User: The target is a DUF1801 domain-containing protein: MAERVKLDEYLGDYPRDIQILSRKLRDLILDIEPEFDEVIRWNNLTYGRGKMLMAIVIHKKHLNLEFANGRSLVESGFPLEGTGKNLRHLKILTEPDLESDLLRKIIKKIHRNRFK
The starting nanobody, numbered sequentially along its chain, is: QVQLVESGGGSVQAGGSLRLSCAASGQTSSIFAMGWFRQAPGKEREGVAALVVENGRTYYADSVKGRFTVSLDNAKNTVYLQMNSLKPEDTALYYCAAGISRFADWPNANEWDYWGQGTQVTVSA

Predicted structure:
């Protein structure tokens, strides 16, 4: 059975716009990857199956969706931000950012890479 | 490569204090988190405290909350563990660790990448 976080408790007193973005991004991830576990790592919602692969990182006015294998995703042509060895992210400022085909393609690509 | 060297261990009576230090050298820019683990004889290594380098956020095992404080001196690449109100149960070999993964489960020793040799802390009743 896939693990889940009680999202209302986790989001607590965050501003309403951050709560809305977080719920929608989390729902999108789990809609595409219903078998992913949702756990808390380093105070961030973190997702994966066996190995953790992405995390929702809350900032004051936006979210970052962070990818463990982000360098590989950039090499595959995805336009991600970040300067670390492997970690890359996608910035989520507003609800329209959650409706992009890019975001869905990245999450699906991560799923396919797990089954190679 | 990252090298970690611990110091500051020793013997103290219950109720006393010790401050452990861990100096990091090598490719320290890759470090995401630094932390402290401990291992008593016959027991598994357990997480004590951790600190995220980027933002200073700290994590503690329930058994040490309110008594131990982890901190970082970025200029010296040195993490500290201030241990107050020590109990005999705190007697252990204390290890410094560094991790490069943002996705690790912090109390799980297997998910940390670099380790020091350990420094002994002994707390007498």
């Amino acid at each position: 059975m896939a693990e889940r976080v009680k999202l209302d408790e986790y989001l607590g007193d965050y501003p309403r716009d951050i709560q809305i973005l977080s719920r929608k991004l989390r729902d999108l991830i789990l809609d595409i990857e219903p078998e992913f576990d949702e756990v808390i790592r380093w105070n961030n919602l973190t997702y994966g199956r066996g190995k953790m692969l992405m995390a929702i990182v809350i900032h004051k006015k936006h979210l970052n969706l962070e990818f463990a294998n982000g360098r590989s995703l950039v090499e595959s042509g995805f336009p991600l931000e970040g300067t670390g060895k492997n970690l890359r992210h996608l910035k989520i400022l507003t609800e329209p950012d959650l409706e992009s085909d890019l975001l869905r393609k990245i999450i699906k690509k991560i799923h396919r890479n797990r089954f190679k | 490569q990252v090298q970690l060297v611990e110091s500051g261990g020793g013997s103290v009576q219950a109720g006393g204090s010790l401050r452990l230090s861990c100096a990091a050298s090598g490719q320290t820019s890759s470090i995401f988190a630094m932390g402290w683990f401990r291992q008593a004889p016959g027991k598994e290594r357990e997480g004590v405290a951790a600190l995220v380098v980027e933002n200073g956020r700290t994590y503690y095992a329930d058994s040490v909350k309110g008594r131990f404080t982890v901190s970082l001196d970025n200029a010296k690449n040195t993490v500290y563990l201030q241990m107050n109100s020590l109990k005999p149960e705190d007697t252990a070999l204390y290890y410094c660790a560094a991790g490069i993964s943002r996705f690790a489960d912090w109390p799980n020793a297997n998910e940390w990448d670099y380790w020091g040799q350990g420094t002994q802390v002994t707390v007498s009743a």

Reply: Structures and binding effects alike are computed rather than measured, with a model scoring each interface.

User: What does F103D do in the nanobody's CDR3?

Reply: Predicted binding is reduced. The binder's Phe103 lies against a largely nonpolar patch formed by target Thr46, Met52, Leu53, Met54, Ala55, Phe67, Ala68 and Leu87, while its backbone hydrogen-bonds to target Arg41. With aspartate, the model finds no reliable binding position. A short, charged side chain probably cannot fill the ring's space and is costly to bury.

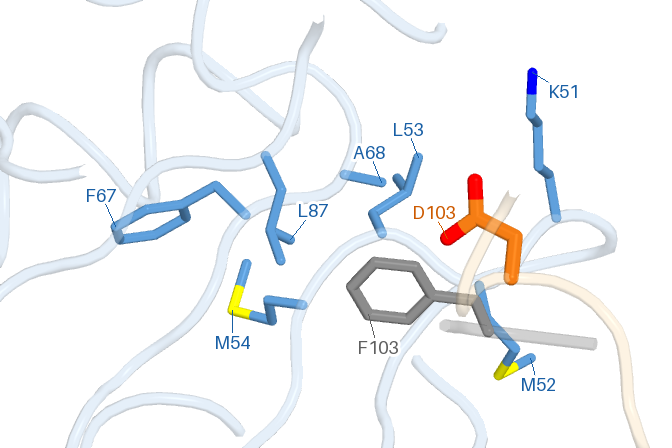
F103D laid onto the earlier pose, with the old side chain gray, the new one orange, and target residues including Met52, Phe67 and Leu87 blue. These views use one predicted model apiece and draw its polar contacts as dashes; the text goes by what most predictions agree on, which may be fewer bonds.

User: What about A104P, next door?

Reply: This mutant is inferior to the starting design by the score. The binder's Ala104 makes a backbone hydrogen bond to target Trp42, and the proline version has no dependable pose. Proline lacks a backbone NH and restricts the loop's shape, either of which could disrupt that bond.

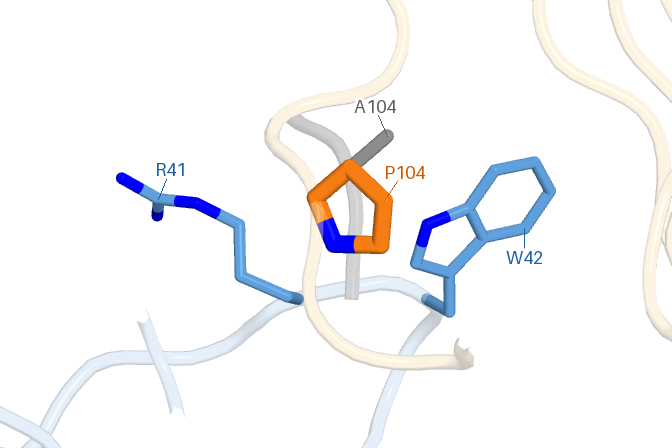
A104P beside target Arg41 and Trp42.

User: How does A33R in CDR1 fare?

Reply: Predicted binding is weaker. Ala33 sits against target Trp42, as do the binder's Phe32, Ala50, Val52, Tyr59, Trp106 and Trp112. The mutant cannot be placed with confidence, plausibly because a long, charged arginine crowds the pocket these residues form around the target's ring.

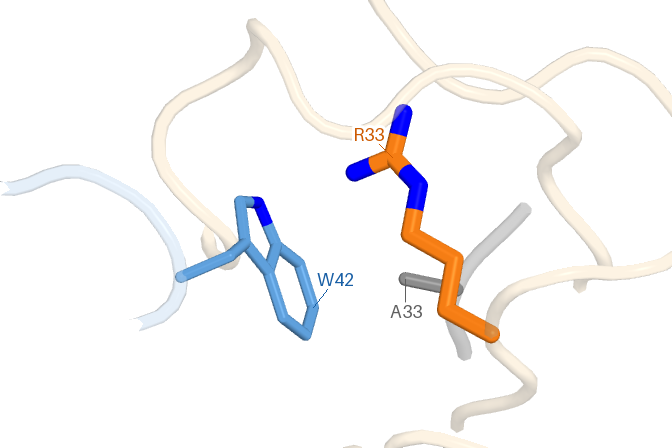
A33R shown with target Trp42.

User: And Y59F/S101K/D105T together?

Reply: They reduce predicted binding. Tyr59 in CDR2 touches and hydrogen-bonds to target Trp42 and Asn43, in the former case through the target's backbone. In CDR3, Ser101 grazes Trp42 and Asp105 rests against target Arg41. Phenylalanine lacks the tyrosine's hydrogen-bonding hydroxyl, which may matter, but the mutant's pose is uncertain and no single edit can be blamed.

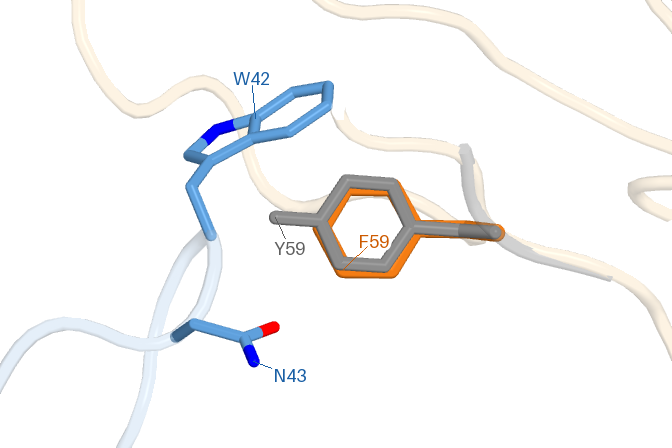
Y59F overlaid on the earlier pose, near target Trp42 and Asn43.

User: What happens with R57N/W106F/P107R?

Reply: Predicted binding is essentially unchanged, so the starting sequence remains the best design so far. Arg57 in CDR2 touches target Asn43, a contact the shorter asparagine loses. In CDR3, Phe106 meets target Trp42 just as Trp106 does, and neither proline nor arginine at 107 engages the target consistently. A smaller aromatic ring seems acceptable at 106, though the edits could be offsetting one another.

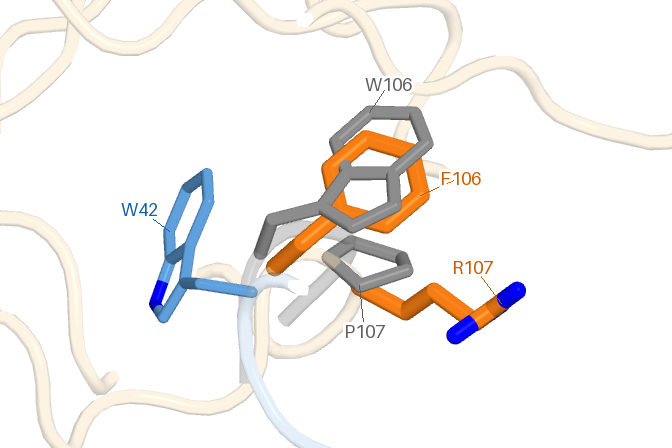
W106F/P107R shown with target Trp42.

User: What does F103I give?

Reply: Weaker predicted binding. Phenylalanine spreads across the target patch around Met52, Ala55 and Phe67, whereas the isoleucine mutant settles into no convincing pose. Hydrophobicity alone appears insufficient here, since a compact, branched side chain probably lacks the reach and flat face of the ring.

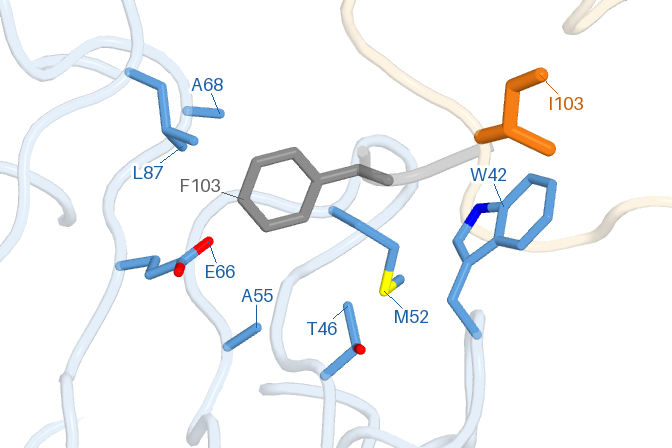
F103I laid onto the earlier pose, among target residues including Thr46, Met52, Ala55 and Leu87.

User: How about A104S?

Reply: Predicted binding is greatly improved, and this becomes the best design so far. The binder's Ser104 keeps the backbone hydrogen bond to target Trp42 and adds a further hydrogen bond to that residue, while its neighbor Phe103 loses contact with target Thr46. The likely benefit is that serine supplies a hydroxyl with very little extra bulk. A104S is carried forward.

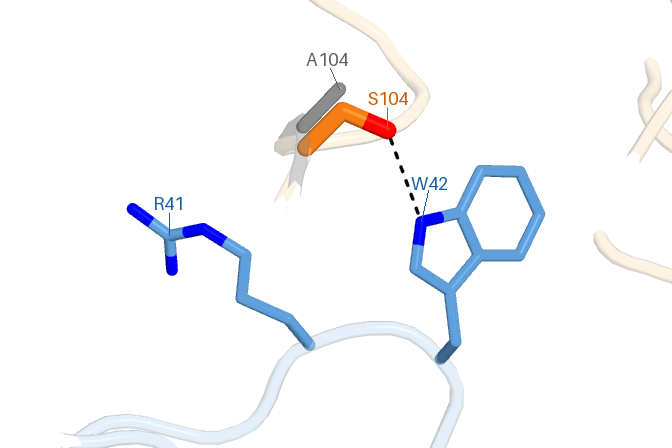
A104S next to target Arg41 and Trp42.

User: With Ser104 in place, what does D105E do?

Reply: By the score it is inferior, so Asp105 stays. Either acid at this CDR3 position lies against target Arg41, and the binder's Phe103 regains its contact with target Thr46. Glutamate's extra length brings no salt bridge in this mutant, but the contacts do not explain the decline.

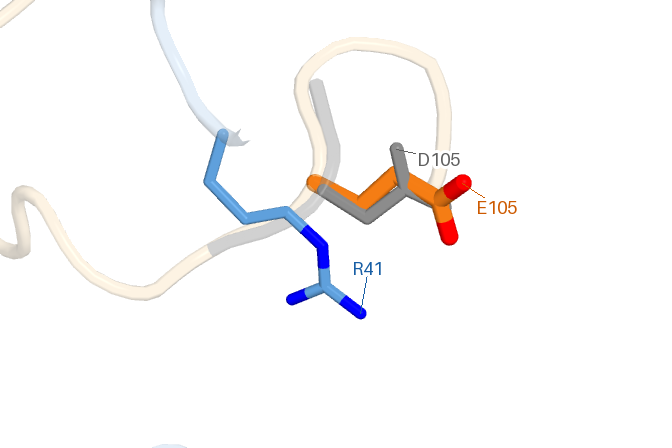
D105E alongside target Arg41.

User: What comes of F103M/S104I/W106F?

Reply: Predicted binding is much weaker, with no trustworthy pose. These CDR3 edits take the ring away from the target's nonpolar patch, replace the serine that hydrogen-bonds to target Trp42 with a bulkier hydrocarbon, and shrink an aromatic residue touching that same tryptophan. Their effects cannot be separated, although W106F is also part of the earlier neutral combination.

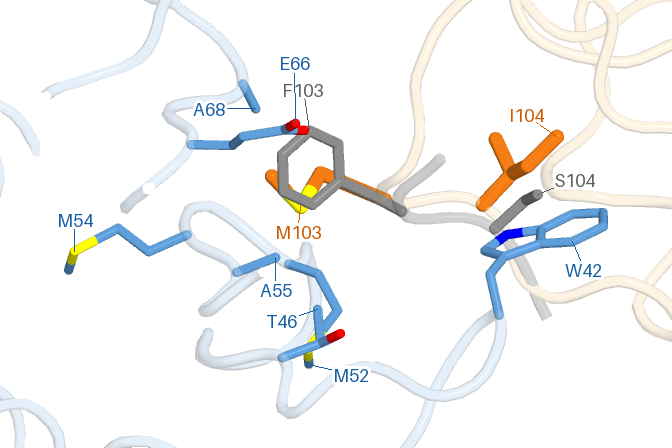
F103M/S104I with target residues including Trp42, Met52, Met54 and Glu66.

User: And A33Y?

Reply: It is far inferior to the best design so far by the score. The binder's Ala33 offers just a methyl group to target Trp42, and with tyrosine there the complex cannot be modelled reliably. Arginine and tyrosine differ in chemistry but are both large, which suggests that space is the constraint at this position.

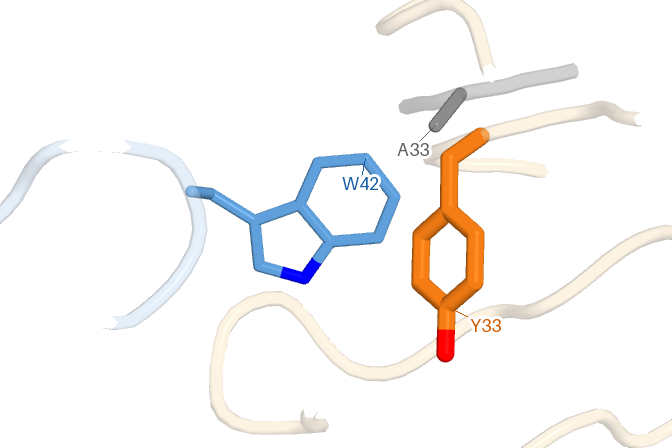
A33Y beside target Trp42.

User: What is the effect of R102I in CDR3?

Reply: Predicted binding is stronger, so R102I joins A104S in the best design so far. The binder's Arg102 touches target Glu66 and Leu87 and forms a salt bridge with the glutamate. Isoleucine gives up the bridge but still touches both, and the binder's Phe103 picks up target Leu53. A compact hydrophobic group beside Leu87 may be worth more than a charge pair that must compete with water.

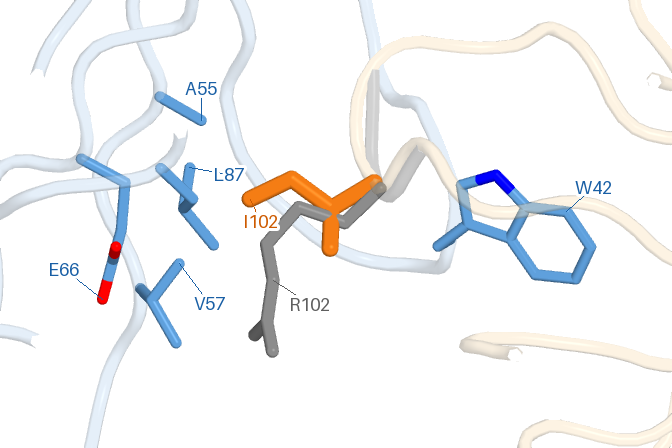
R102I among target Trp42, Ala55, Val57, Glu66 and Leu87.

User: How does R57Y compare with that design?

Reply: Predicted binding is sharply reduced. Tyrosine at this CDR2 position still touches target Asn43, as arginine does, but the binder's Tyr59 loses its hydrogen bond to Asn43. The rigid ring may disturb that neighboring interaction, so keeping a residue's own contact does not guarantee a harmless edit.

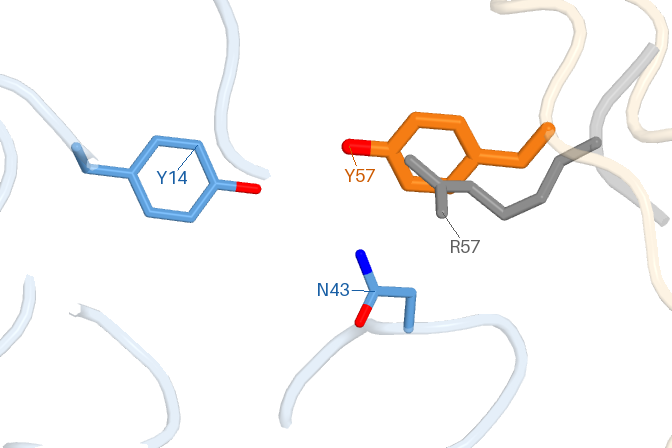
R57Y shown with target Tyr14 and Asn43.

User: What about R57S/F103D/S104A?

Reply: This mutant is far inferior by the score, and its placement is unresolved. It shortens the residue touching target Asn43, puts a charge where the binder's Phe103 meets the nonpolar patch, and removes the hydroxyl beside target Trp42. The single edits at 103 and 104 suggest that both of those changes are costly, while the contribution of R57S is unknown.

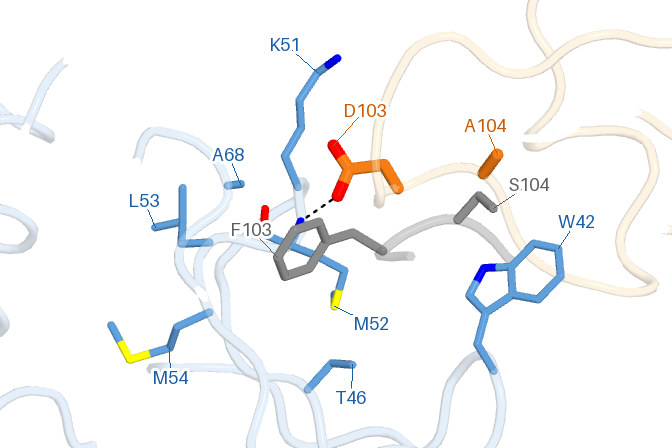
F103D/S104A with target residues including Trp42, Thr46, Met52 and Met54.

User: What does D105E/P107R/E111D do in CDR3?

Reply: It improves predicted binding, and all three edits enter the best design so far. The binder's Glu105 keeps the contact that aspartate makes with target Arg41 and adds a salt bridge to it. Position 107 still has no persistent contact. Glu111, which pairs with Arg41 in the starting design, has no stable partner by this stage, and Asp111 only brushes that arginine. The new bridge is a plausible contributor, but D105E alone is unfavorable in the earlier background, so any benefit seems to depend on the accompanying edits or on Ile102.

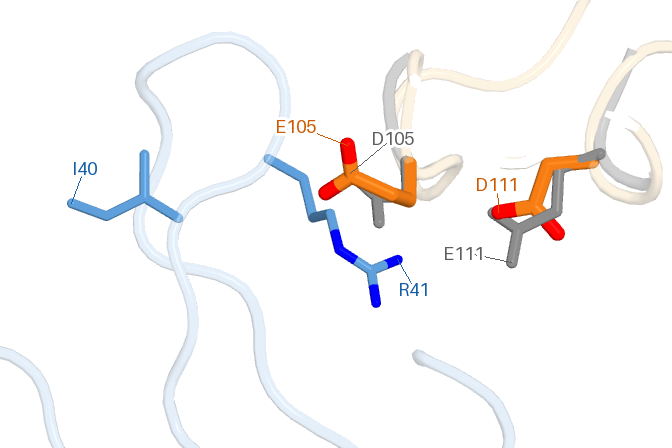
D105E/E111D near target Ile40 and Arg41.

User: How does F32Y/Y59W/S101F turn out?

Reply: Predicted binding is much weaker. The binder's Phe32 and Tyr59 lie against target Trp42, Ser101 just reaches it, and Tyr59 also hydrogen-bonds to target Asn43. Each replacement is larger, and the model gives no clear pose for the combination. Crowding around Trp42 or loss of the tyrosine's bond could be responsible, but no edit is isolated.

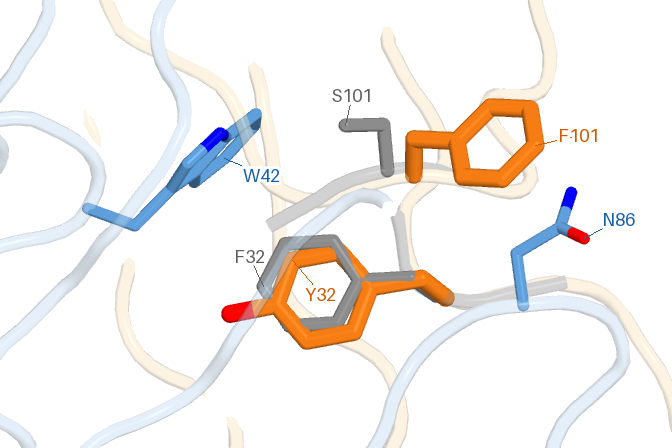
F32Y/S101F superimposed on the earlier pose, with target Trp42 and Asn86.

User: And S104E?

Reply: Predicted binding is greatly reduced. Ser104 in the binder hydrogen-bonds to target Trp42, whereas the glutamate mutant has no credible docked arrangement. Its longer, charged side chain probably cannot fit a site that accommodates alanine and favors serine, so being polar is not enough.

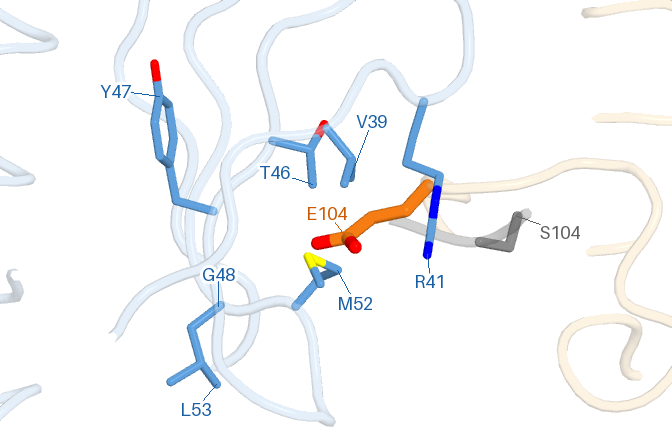
S104E laid onto the earlier pose, with target residues including Arg41, Thr46, Met52 and Leu53.

User: What does F103M do by itself?

Reply: The score rates it far inferior. Methionine still reaches most of the target patch, including Met52, Met54 and Phe67, but loses Leu87 and the backbone hydrogen bond to target Arg41. Elsewhere, binder Tyr59 lets go of target Asn43 and binder Ile102 leaves target Glu66, although binder Ile100 gains contact with target Trp42. The rigid phenyl ring may help seat the whole interface in a way that a flexible chain cannot.

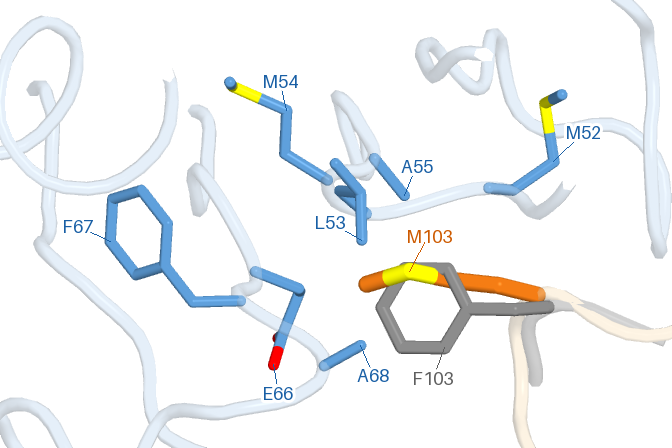
F103M among target residues including Met52, Met54, Glu66 and Phe67.

User: What happens with R57Y/I102T/D111G?

Reply: Predicted binding is far weaker, and no pose is well supported. Before the edits, binder Arg57 touches target Asn43, binder Ile102 meets target Glu66 and Leu87, and binder Asp111 skims target Arg41. R57Y is very unfavorable alone and may account for much of the loss. Threonine also offers less nonpolar surface and glycine could loosen CDR3, but neither is tested separately.

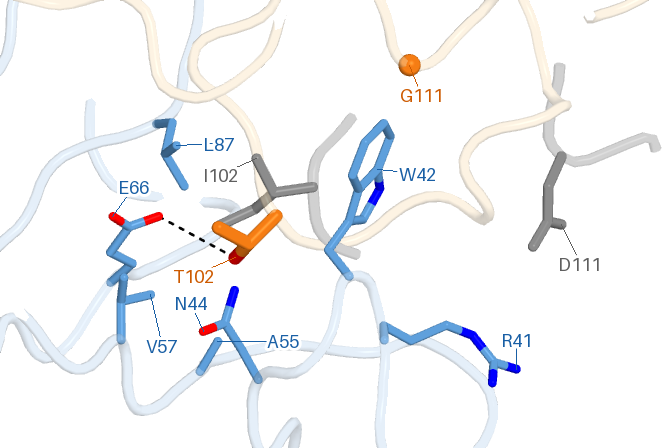
I102T/D111G with target residues including Arg41, Val57, Glu66 and Leu87.

User: Which design is best overall?

Reply: The one carrying R102I/A104S/D105E/P107R/E111D. Its predicted binding is much stronger than the starting design's, and its interface is modelled with confidence.
Its sequence is: QVQLVESGGGSVQAGGSLRLSCAASGQTSSIFAMGWFRQAPGKEREGVAALVVENGRTYYADSVKGRFTVSLDNAKNTVYLQMNSLKPEDTALYYCAAGISIFSEWRNANDWDYWGQGTQVTVSA

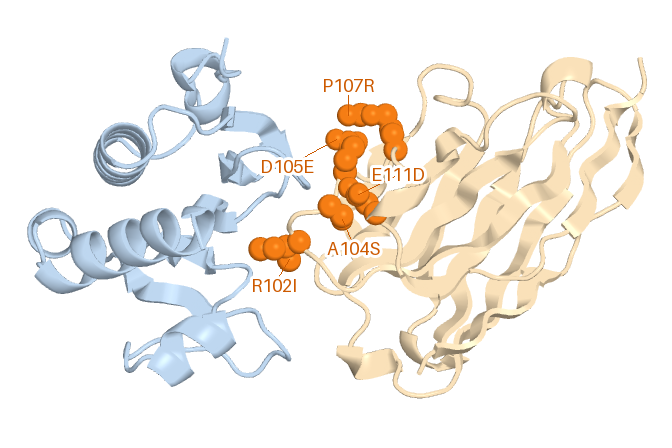
The whole final complex, with the target pale blue, the binder pale orange, and side chains that differ from the start as orange spheres.

User: So what does this target want from a binder?

Reply: The predictions favor a close-fitting pocket around target Trp42 and a phenylalanine at binder position 103 covering the patch around target Met52, Met54, Phe67 and Leu87. The pocket combines the binder's aromatic Phe32, Tyr59, Trp106 and Trp112 with the smaller Ala33, Ala50 and Val52. Serine at 104, hydrogen-bonded to Trp42, gives the clearest gain.

Around that core, they favor isoleucine over arginine at binder position 102, and a Tyr59 that keeps its hydrogen bond to target Asn43. Glutamate at 105 can pair with target Arg41, but is favored only in the design that also has Ile102, Arg107 and Asp111.

They disfavor bulk at binder position 33, tyrosine at 57, proline or glutamate at 104, and replacing Phe103, even with hydrophobic isoleucine or methionine.